The target is an allophanate hydrolase C-terminal domain-containing protein from Streptomycetaceae.

Target sequence: MPRIFFNGQAMVGGPFHAKVADALIGPARTAPGYRFFSIDHSGGTDVCPGLLPDPTVDTAIEGELYDISLERLRDDVLPGEPRELELGVITLEDGSACFSMLLARGEAERGVHREITHHGGWRAYLATLGRTA

Starting antibody Fv, with the heavy and light chains each numbered sequentially: VH: EVQLQESGPSLVKPSQTLSLTCSVTGDSFFSKSWSWIRKFPGNKLEYMGYIGQFSSPDYHPSLKSRISITRDTSKNQHYLQLSSVTTEDTATYYCANRYLEYWGEGTLVTVSA VL: DIVLTQSPATLSVTPGDSVSLSCRASQSILQFLHWYQQKSHESPRLLIKYASVLMSGIPSRFSGSGSGTDFTLSINSVETEDFGMYFCQQLGSLPYTFGGGTKLEIK

Predicted complex (target, then binder):
Amino acid sequence: MPRIFFNGQAMVGGPFHAKVADALIGPARTAPGYRFFSIDHSGGTDVCPGLLPDPTVDTAIEGELYDISLERLRDDVLPGEPRELELGVITLEDGSACFSMLLARGEAERGVHREITHHGGWRAYLATLGRTA
Amino acid sequence: EVQLQESGPSLVKPSQTLSLTCSVTGDSFFSKSWSWIRKFPGNKLEYMGYIGQFSSPDYHPSLKSRISITRDTSKNQHYLQLSSVTTEDTATYYCANRYLEYWGEGTLVTVSA
Amino acid sequence: DIVLTQSPATLSVTPGDSVSLSCRASQSILQFLHWYQQKSHESPRLLIKYASVLMSGIPSRFSGSGSGTDFTLSINSVETEDFGMYFCQQLGSLPYTFGGGTKLEIK
């Protein structure tokens, strides 16, 4: 069964969680070597995170691991993802590999996304904004 | 199917170090986080900590000064050491995966002079 | 630490009865709650993961519900093999913690 790491709006309590709730494996964390960004979709409160591999850092990012078939990935997950993100493969802290949505190539170089790596995860970041999801 | 088995001495004297081994077999031994849990007399369960492959172990704060969890991936084993034990450390010790879905059979360790 | 309070401590029933076991968390753990059964001389057996997801091989008479702070394990028509200890455990915050247990016993 393919696995995917969600770090934003599909997590428990998030607005898209219902689509994947039955597939939850559990809380998870990336291996060291990942940065984390908030992507602000124009004009608003519609923000989502972006994960970026960076072997020069030792930071790890909190999220959730899910069992998801390739069919569900194609049909239920990928169509809803914003253009700033692309599907990739990451390493988790237990050494295993899984799918994850990553900040698309070139997006980090644009300099327009807020780096939120030091918060360690999306829920922690949202808490600094006074939000629960 | 994942199988876990604890092993080690069943009797430890106060002030010594308790040392246990968890042996893992089955499909998921290549890249997993492993946990230790203990059950005291009276049915009280305590999560002790876990170790992942690329991260430092994460320990229960009350045990942090005397616990060590390590692993040997070439042997598919992980290890618990608890130093300076007292009779209050008498418990059945279990190893499990990170999400506590698969548990070993458990091993009773008695701390007695 | 998050405290999990299980009630009742003991529940005496006749086979065929339907029962509910309660677990209450001292703060929200979202859906990050597991239910275990433990019989004498056995390891804990995971019944329900993440509040409501039935584990493979567990009879459908078991179900779980709740989120946030209040959780329930239900057994519809208790069978003789169901007697034993039941524990809840949270995975919402480290350190993970367990409830004190509910003993399900024959009346």

Every structure and binding outcome described here is a computer prediction, not a measurement.

Trial 1 changes S to A at heavy position 31 and L to E at light position 91. The variant ranks far worse than the starting design. Heavy S31, in CDR-H1, originally rests against target S96, while light L91, in CDR-L3, only grazes target P27. The variant cannot be placed reliably on the target, so its contacts are unknown. Losing a hydroxyl or putting a charge beside a nonpolar proline could each be costly. The starting design remains the current lead.

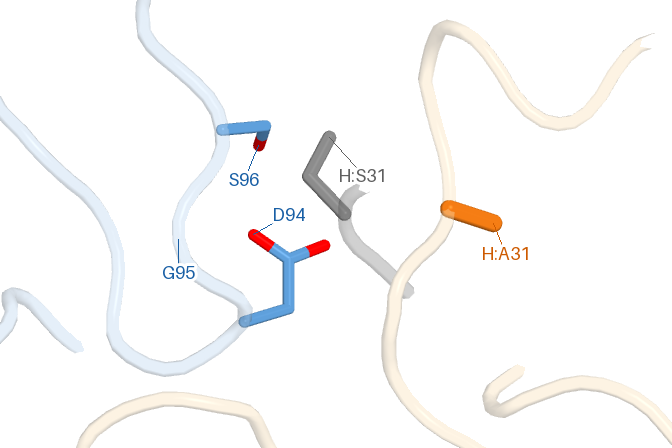
Heavy S to A at position 31, overlaid on the earlier pose near target D94, G95 and S96, with the old side chain gray, the new one orange and target residues blue. In every panel, a dashed line is a polar contact in that particular model; the description keeps to bonds found in a majority of the models.

Trial 2 changes R to I at heavy position 98 and L to I at light position 91. It underperforms the current lead in silico by a wide margin. Heavy R98, in CDR-H3, forms a salt bridge with E93 in a target loop, which isoleucine cannot do. The light change is a milder swap at the edge of target P27. With no dependable pose, the lost charge is a suspect only.

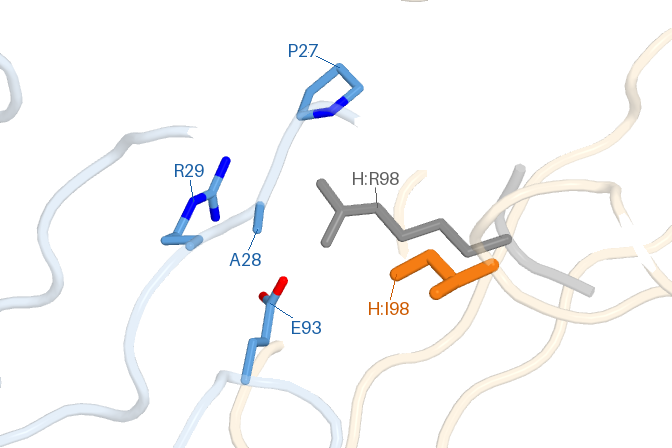
Heavy R to I at position 98, with target P27, A28, R29 and E93.

Trial 3 changes R to Q at heavy position 98 and F to P at light position 32. By the score, it is far inferior. Glutamine can hydrogen bond but has no positive charge to offer target E93. Light F32, in CDR-L1, lays its ring against target V12 and P27, whereas proline covers less surface and constrains the backbone. Either change might explain why the binder's placement becomes uncertain.

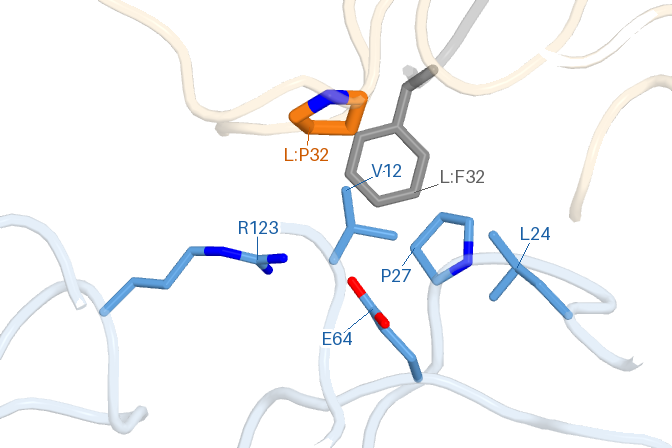
Light F to P at position 32, with target V12, L24, P27, E64 and R123.

Trial 4 changes S to V at heavy position 31 and F to W at heavy position 54. This pair ranks worse. Besides the contact of heavy S31 with target S96, it affects heavy F54 in CDR-H2, which lies against target A31, T91 and G95 and makes a backbone hydrogen bond with E93. Both replacements are bulkier, so crowding is plausible, but the predicted complex is too uncertain to show it.

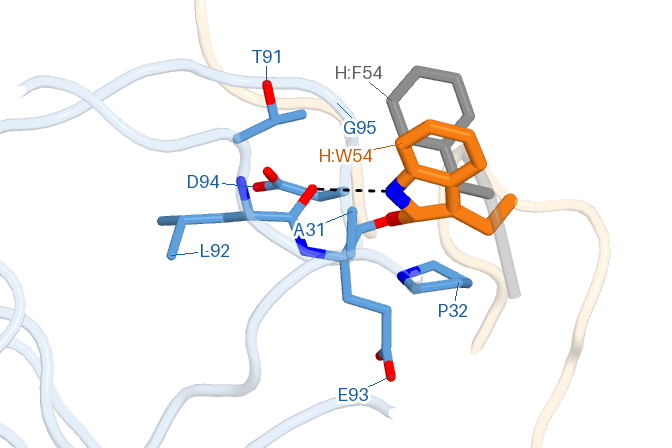
Heavy F to W at position 54, with target A31, P32 and T91 through G95.

Trial 5 changes F to P at light position 32 and Y to H at light position 50. The result is far inferior by the score. In the current lead, light Y50 in CDR-L2 covers target L24 through P27 and hydrogen bonds to the backbone of I25, while light F32 meets V12 and P27. No clear binding arrangement emerges, perhaps because two large rings shrink at once over a mostly nonpolar patch.

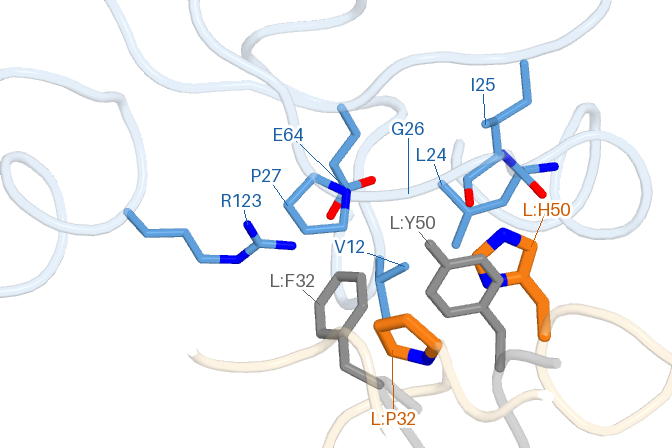
Light Y to H at position 50 and F to P at position 32, with target V12, L24 through P27, E64 and R123.

Trial 6 changes only R to Y at heavy position 98. It ranks far worse. Tyrosine offers a ring and a hydroxyl but cannot form the salt bridge with target E93, and the pose becomes unreliable. Here the decline belongs to position 98 alone.

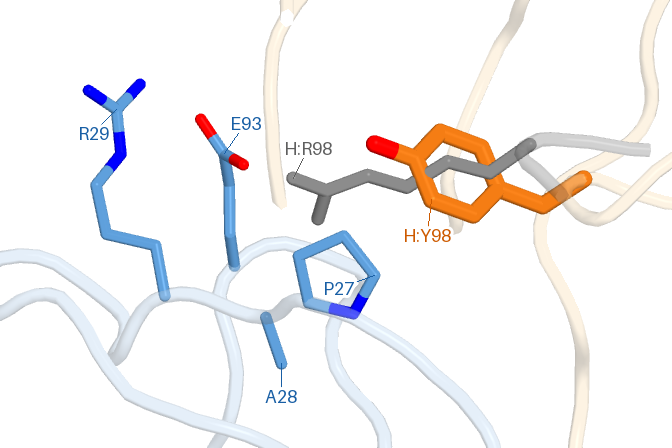
Heavy R to Y at position 98, with target P27, A28, R29 and E93.

Trial 7 changes R to W at heavy position 98. In silico, it underperforms severely. Tryptophan is large and can donate a hydrogen bond, yet it too leaves the binder without a convincing placement. Size apparently cannot replace a flexible, positive side chain opposite target E93.

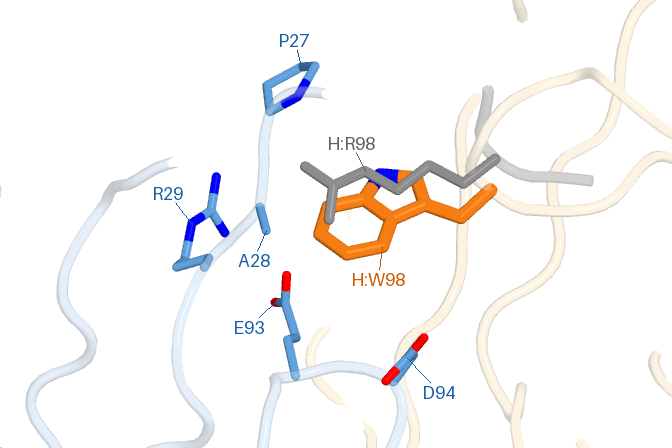
Heavy R to W at position 98, with target P27, A28, R29, E93 and D94.

Trial 8 changes Q to A at heavy position 53 and R to F at heavy position 98. The design ranks far below the current lead. Heavy Q53, in CDR-H2, touches target D94 and G95 and bonds backbone to backbone with E93. Alanine could in principle keep that bond, but phenylalanine cannot keep the salt bridge. The new contacts are unresolved, and since replacing R98 alone is already damaging, little can be concluded about position 53.

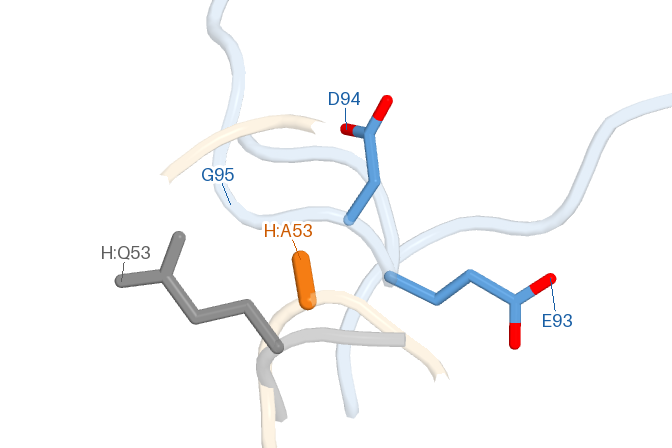
Heavy Q to A at position 53, overlaid on the earlier pose near target E93, D94 and G95.

Trial 9 changes R to V at heavy position 98 and Y to I at heavy position 99. It, too, is far inferior by the score. Heavy Y99 lies along the target strand at I25, G26 and P27 and hydrogen bonds to the backbone of P27. Isoleucine lacks its flat ring and polar tip, and valine gives up the charge pairing with E93. No trustworthy pose results, and the starting design still leads.

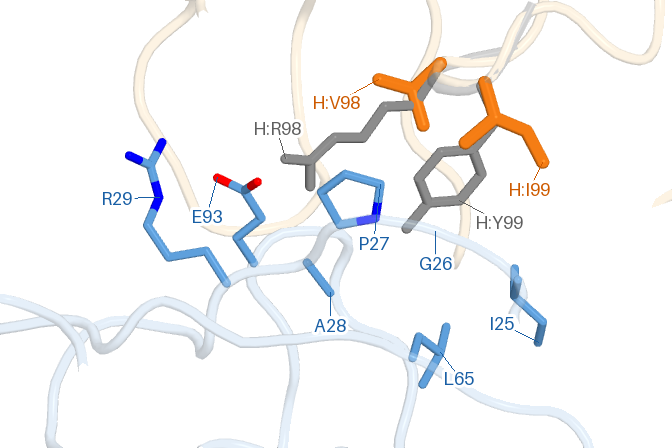
Heavy Y to I at position 99 and R to V at position 98, overlaid on the earlier pose near target I25 through R29, L65 and E93.

Trial 10 changes S to G at heavy position 31. The variant ranks far better and becomes the current lead. Where serine rests against target S96, glycine makes a backbone-to-backbone hydrogen bond with target D94. Having no side chain probably lets CDR-H1 approach more closely or adopt a more suitable shape. That fits the earlier alanine and valine results, although both came with a second change.

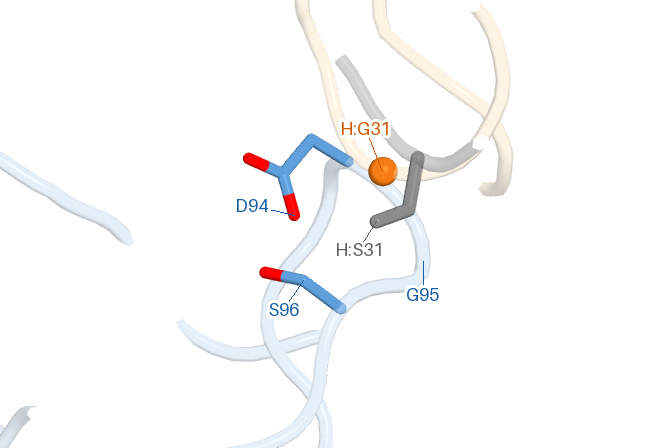
Heavy S to G at position 31, with target D94, G95 and S96.

Trial 11 changes G to N at heavy position 31 and S to K at heavy position 55. It underperforms heavily in silico. Asparagine loses the backbone bond to target D94 and finds no lasting partner. In CDR-H2, heavy S55 hydrogen bonds to target E93, whereas lysine sits against target R29, bringing two positive charges together. Both effects look unfavorable, and a new contact between heavy F54 and E93 does not make up the difference. The current lead keeps G31 and S55.

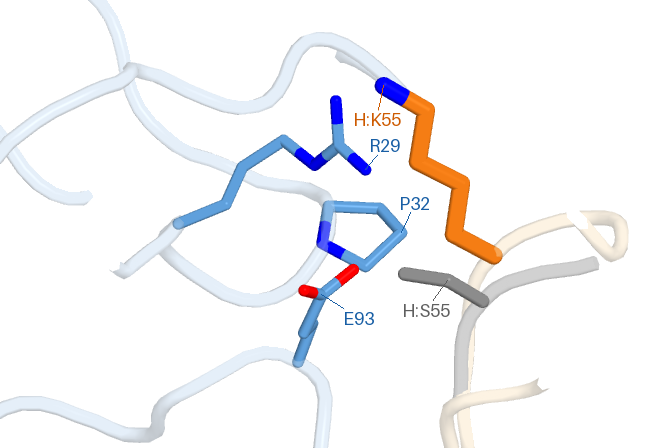
Heavy S to K at position 55, with target R29, P32 and E93.

Trial 12 changes Y to W at heavy position 99 and Q to V at light position 31. This design outperforms the current lead in silico. Tryptophan retains the contacts with target I25 and G26 and the hydrogen bond to the P27 backbone, trading contact with the P27 residue itself for a reach to L65. In CDR-L1, valine settles against target V12, which glutamine by now only brushes. Both plausibly improve nonpolar packing, though their shares cannot be separated, and both are carried forward.

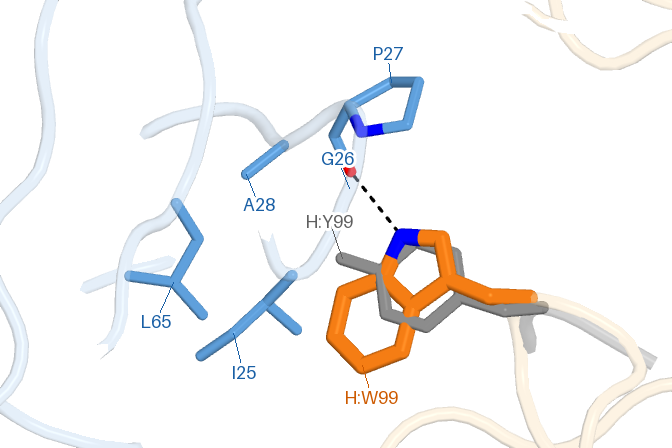
Heavy Y to W at position 99, with target I25 through A28 and L65.

Trial 13 changes E to L at heavy position 101 and V to G at light position 31. The pair is superior by the score and is adopted. Heavy E101, in CDR-H3, has no consistent target contact, while leucine meets target I25, a natural hydrophobic partner. Light G31 gives up most of valine's contact with target V12.

The wider interface also shifts. Heavy F29, K32 and F54 gain contacts with target R3, D94 and P32, respectively. Heavy Y50 stops packing against target E93, heavy D58 loses a salt bridge with R29, and light L30 leaves V12. Leucine is an appealing explanation for the gain, but it is not tested alone.

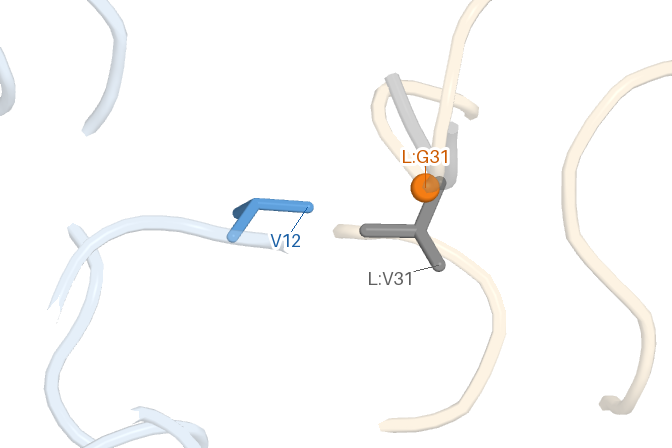
Light V to G at position 31, with target V12.

Trial 14 changes F to Q at heavy position 54 and Y to L at light position 50. It ranks far worse. Heavy F54 touches target A31, P32, E93 and G95; glutamine keeps only G95, and its backbone bond moves from E93 to D94. Light L50 reaches only target L24, losing tyrosine's coverage of I25 through P27 and its bond to the I25 backbone.

Heavy Q53 gains a backbone bond to target D94 and light L91 meets P27, but heavy F29 leaves target R3, and heavy K32 and Q53 stop packing against D94. Losing the broad surfaces of two aromatic rings probably outweighs the gains. The current lead is unchanged.

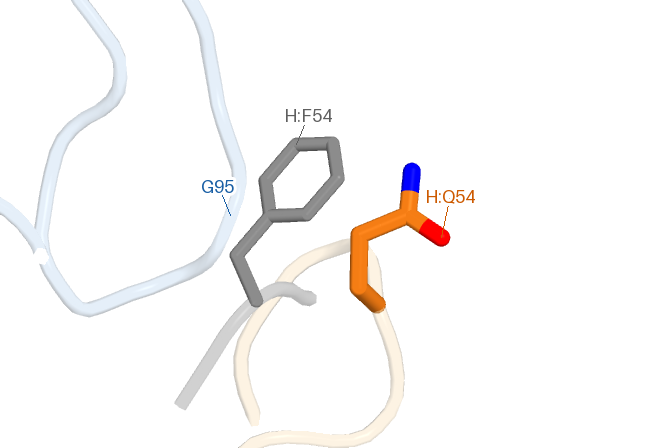
Heavy F to Q at position 54 near target G95, with the earlier binder overlaid on the new pose.

Trial 15 changes L to I at light position 30 and F to Y at light position 32. The variant ranks better and becomes the current lead. Isoleucine keeps leucine's contact with target R123 and adds V12. Tyrosine preserves phenylalanine's packing against target V12, P27 and E64, and now hydrogen bonds to E64 and R123. Its hydroxyl seems well suited to the charged rim of a nonpolar patch, though either change may contribute. Elsewhere, heavy F54 gains contact with target D94, heavy W99 with P27, and light V53 with A21.

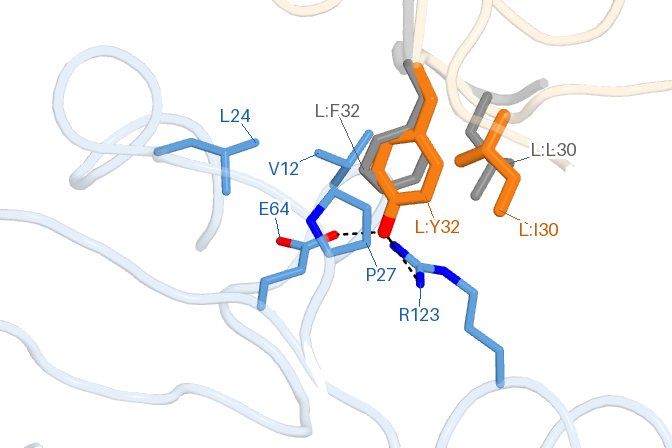
Light F to Y at position 32 and L to I at position 30, with target V12, L24, P27, E64 and R123.

The design from trial 15 is the best overall. It ranks far better than the start, and its interface is predicted with confidence. It carries heavy G31, W99 and L101 together with light I30, G31 and Y32.

Final sequence: VH: EVQLQESGPSLVKPSQTLSLTCSVTGDSFFGKSWSWIRKFPGNKLEYMGYIGQFSSPDYHPSLKSRISITRDTSKNQHYLQLSSVTTEDTATYYCANRWLLYWGEGTLVTVSA VL: DIVLTQSPATLSVTPGDSVSLSCRASQSIIGYLHWYQQKSHESPRLLIKYASVLMSGIPSRFSGSGSGTDFTLSINSVETEDFGMYFCQQLGSLPYTFGGGTKLEIK

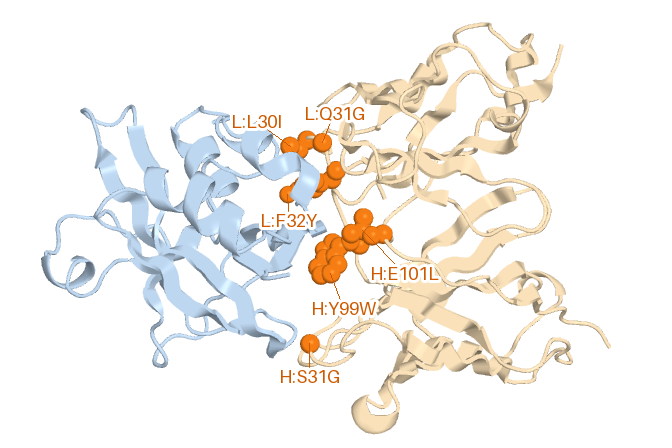
The final complex, with the target pale blue, the binder pale orange and side chains that differ from the start as orange spheres.

For this target, the predictions favor aromatic and hydrophobic coverage of L24 through P27, secured by hydrogen bonds to the target backbone. Heavy W99 and light Y50 supply both, and heavy L101 adds a nonpolar partner for I25. Beside them, light I30 covers target V12, and light Y32 combines a ring for V12 and P27 with a hydroxyl for E64 and R123. Light K49 bonds to the backbone of target D22 and L24, and light V53 rests on A21 and D22, although neither position was varied.

Around target D94 and G95, the predictions favor glycine at heavy 31, the clearest single gain, with heavy Q53 and F54 providing packing. They also favor keeping arginine at heavy 98, since every variant replacing it fares far worse. Neither its salt bridge nor the G31 backbone bond appears among the final contacts, so the reasons for these preferences remain inferences.

The features to avoid, mostly judged from paired changes, are a side chain at heavy 31, a positive charge at heavy 55 beside target R29, and smaller replacements for the rings at heavy 54, light 32 and light 50. Like charges are not always prohibitive, however, since heavy K32 sits near target R3 even in the best predicted design.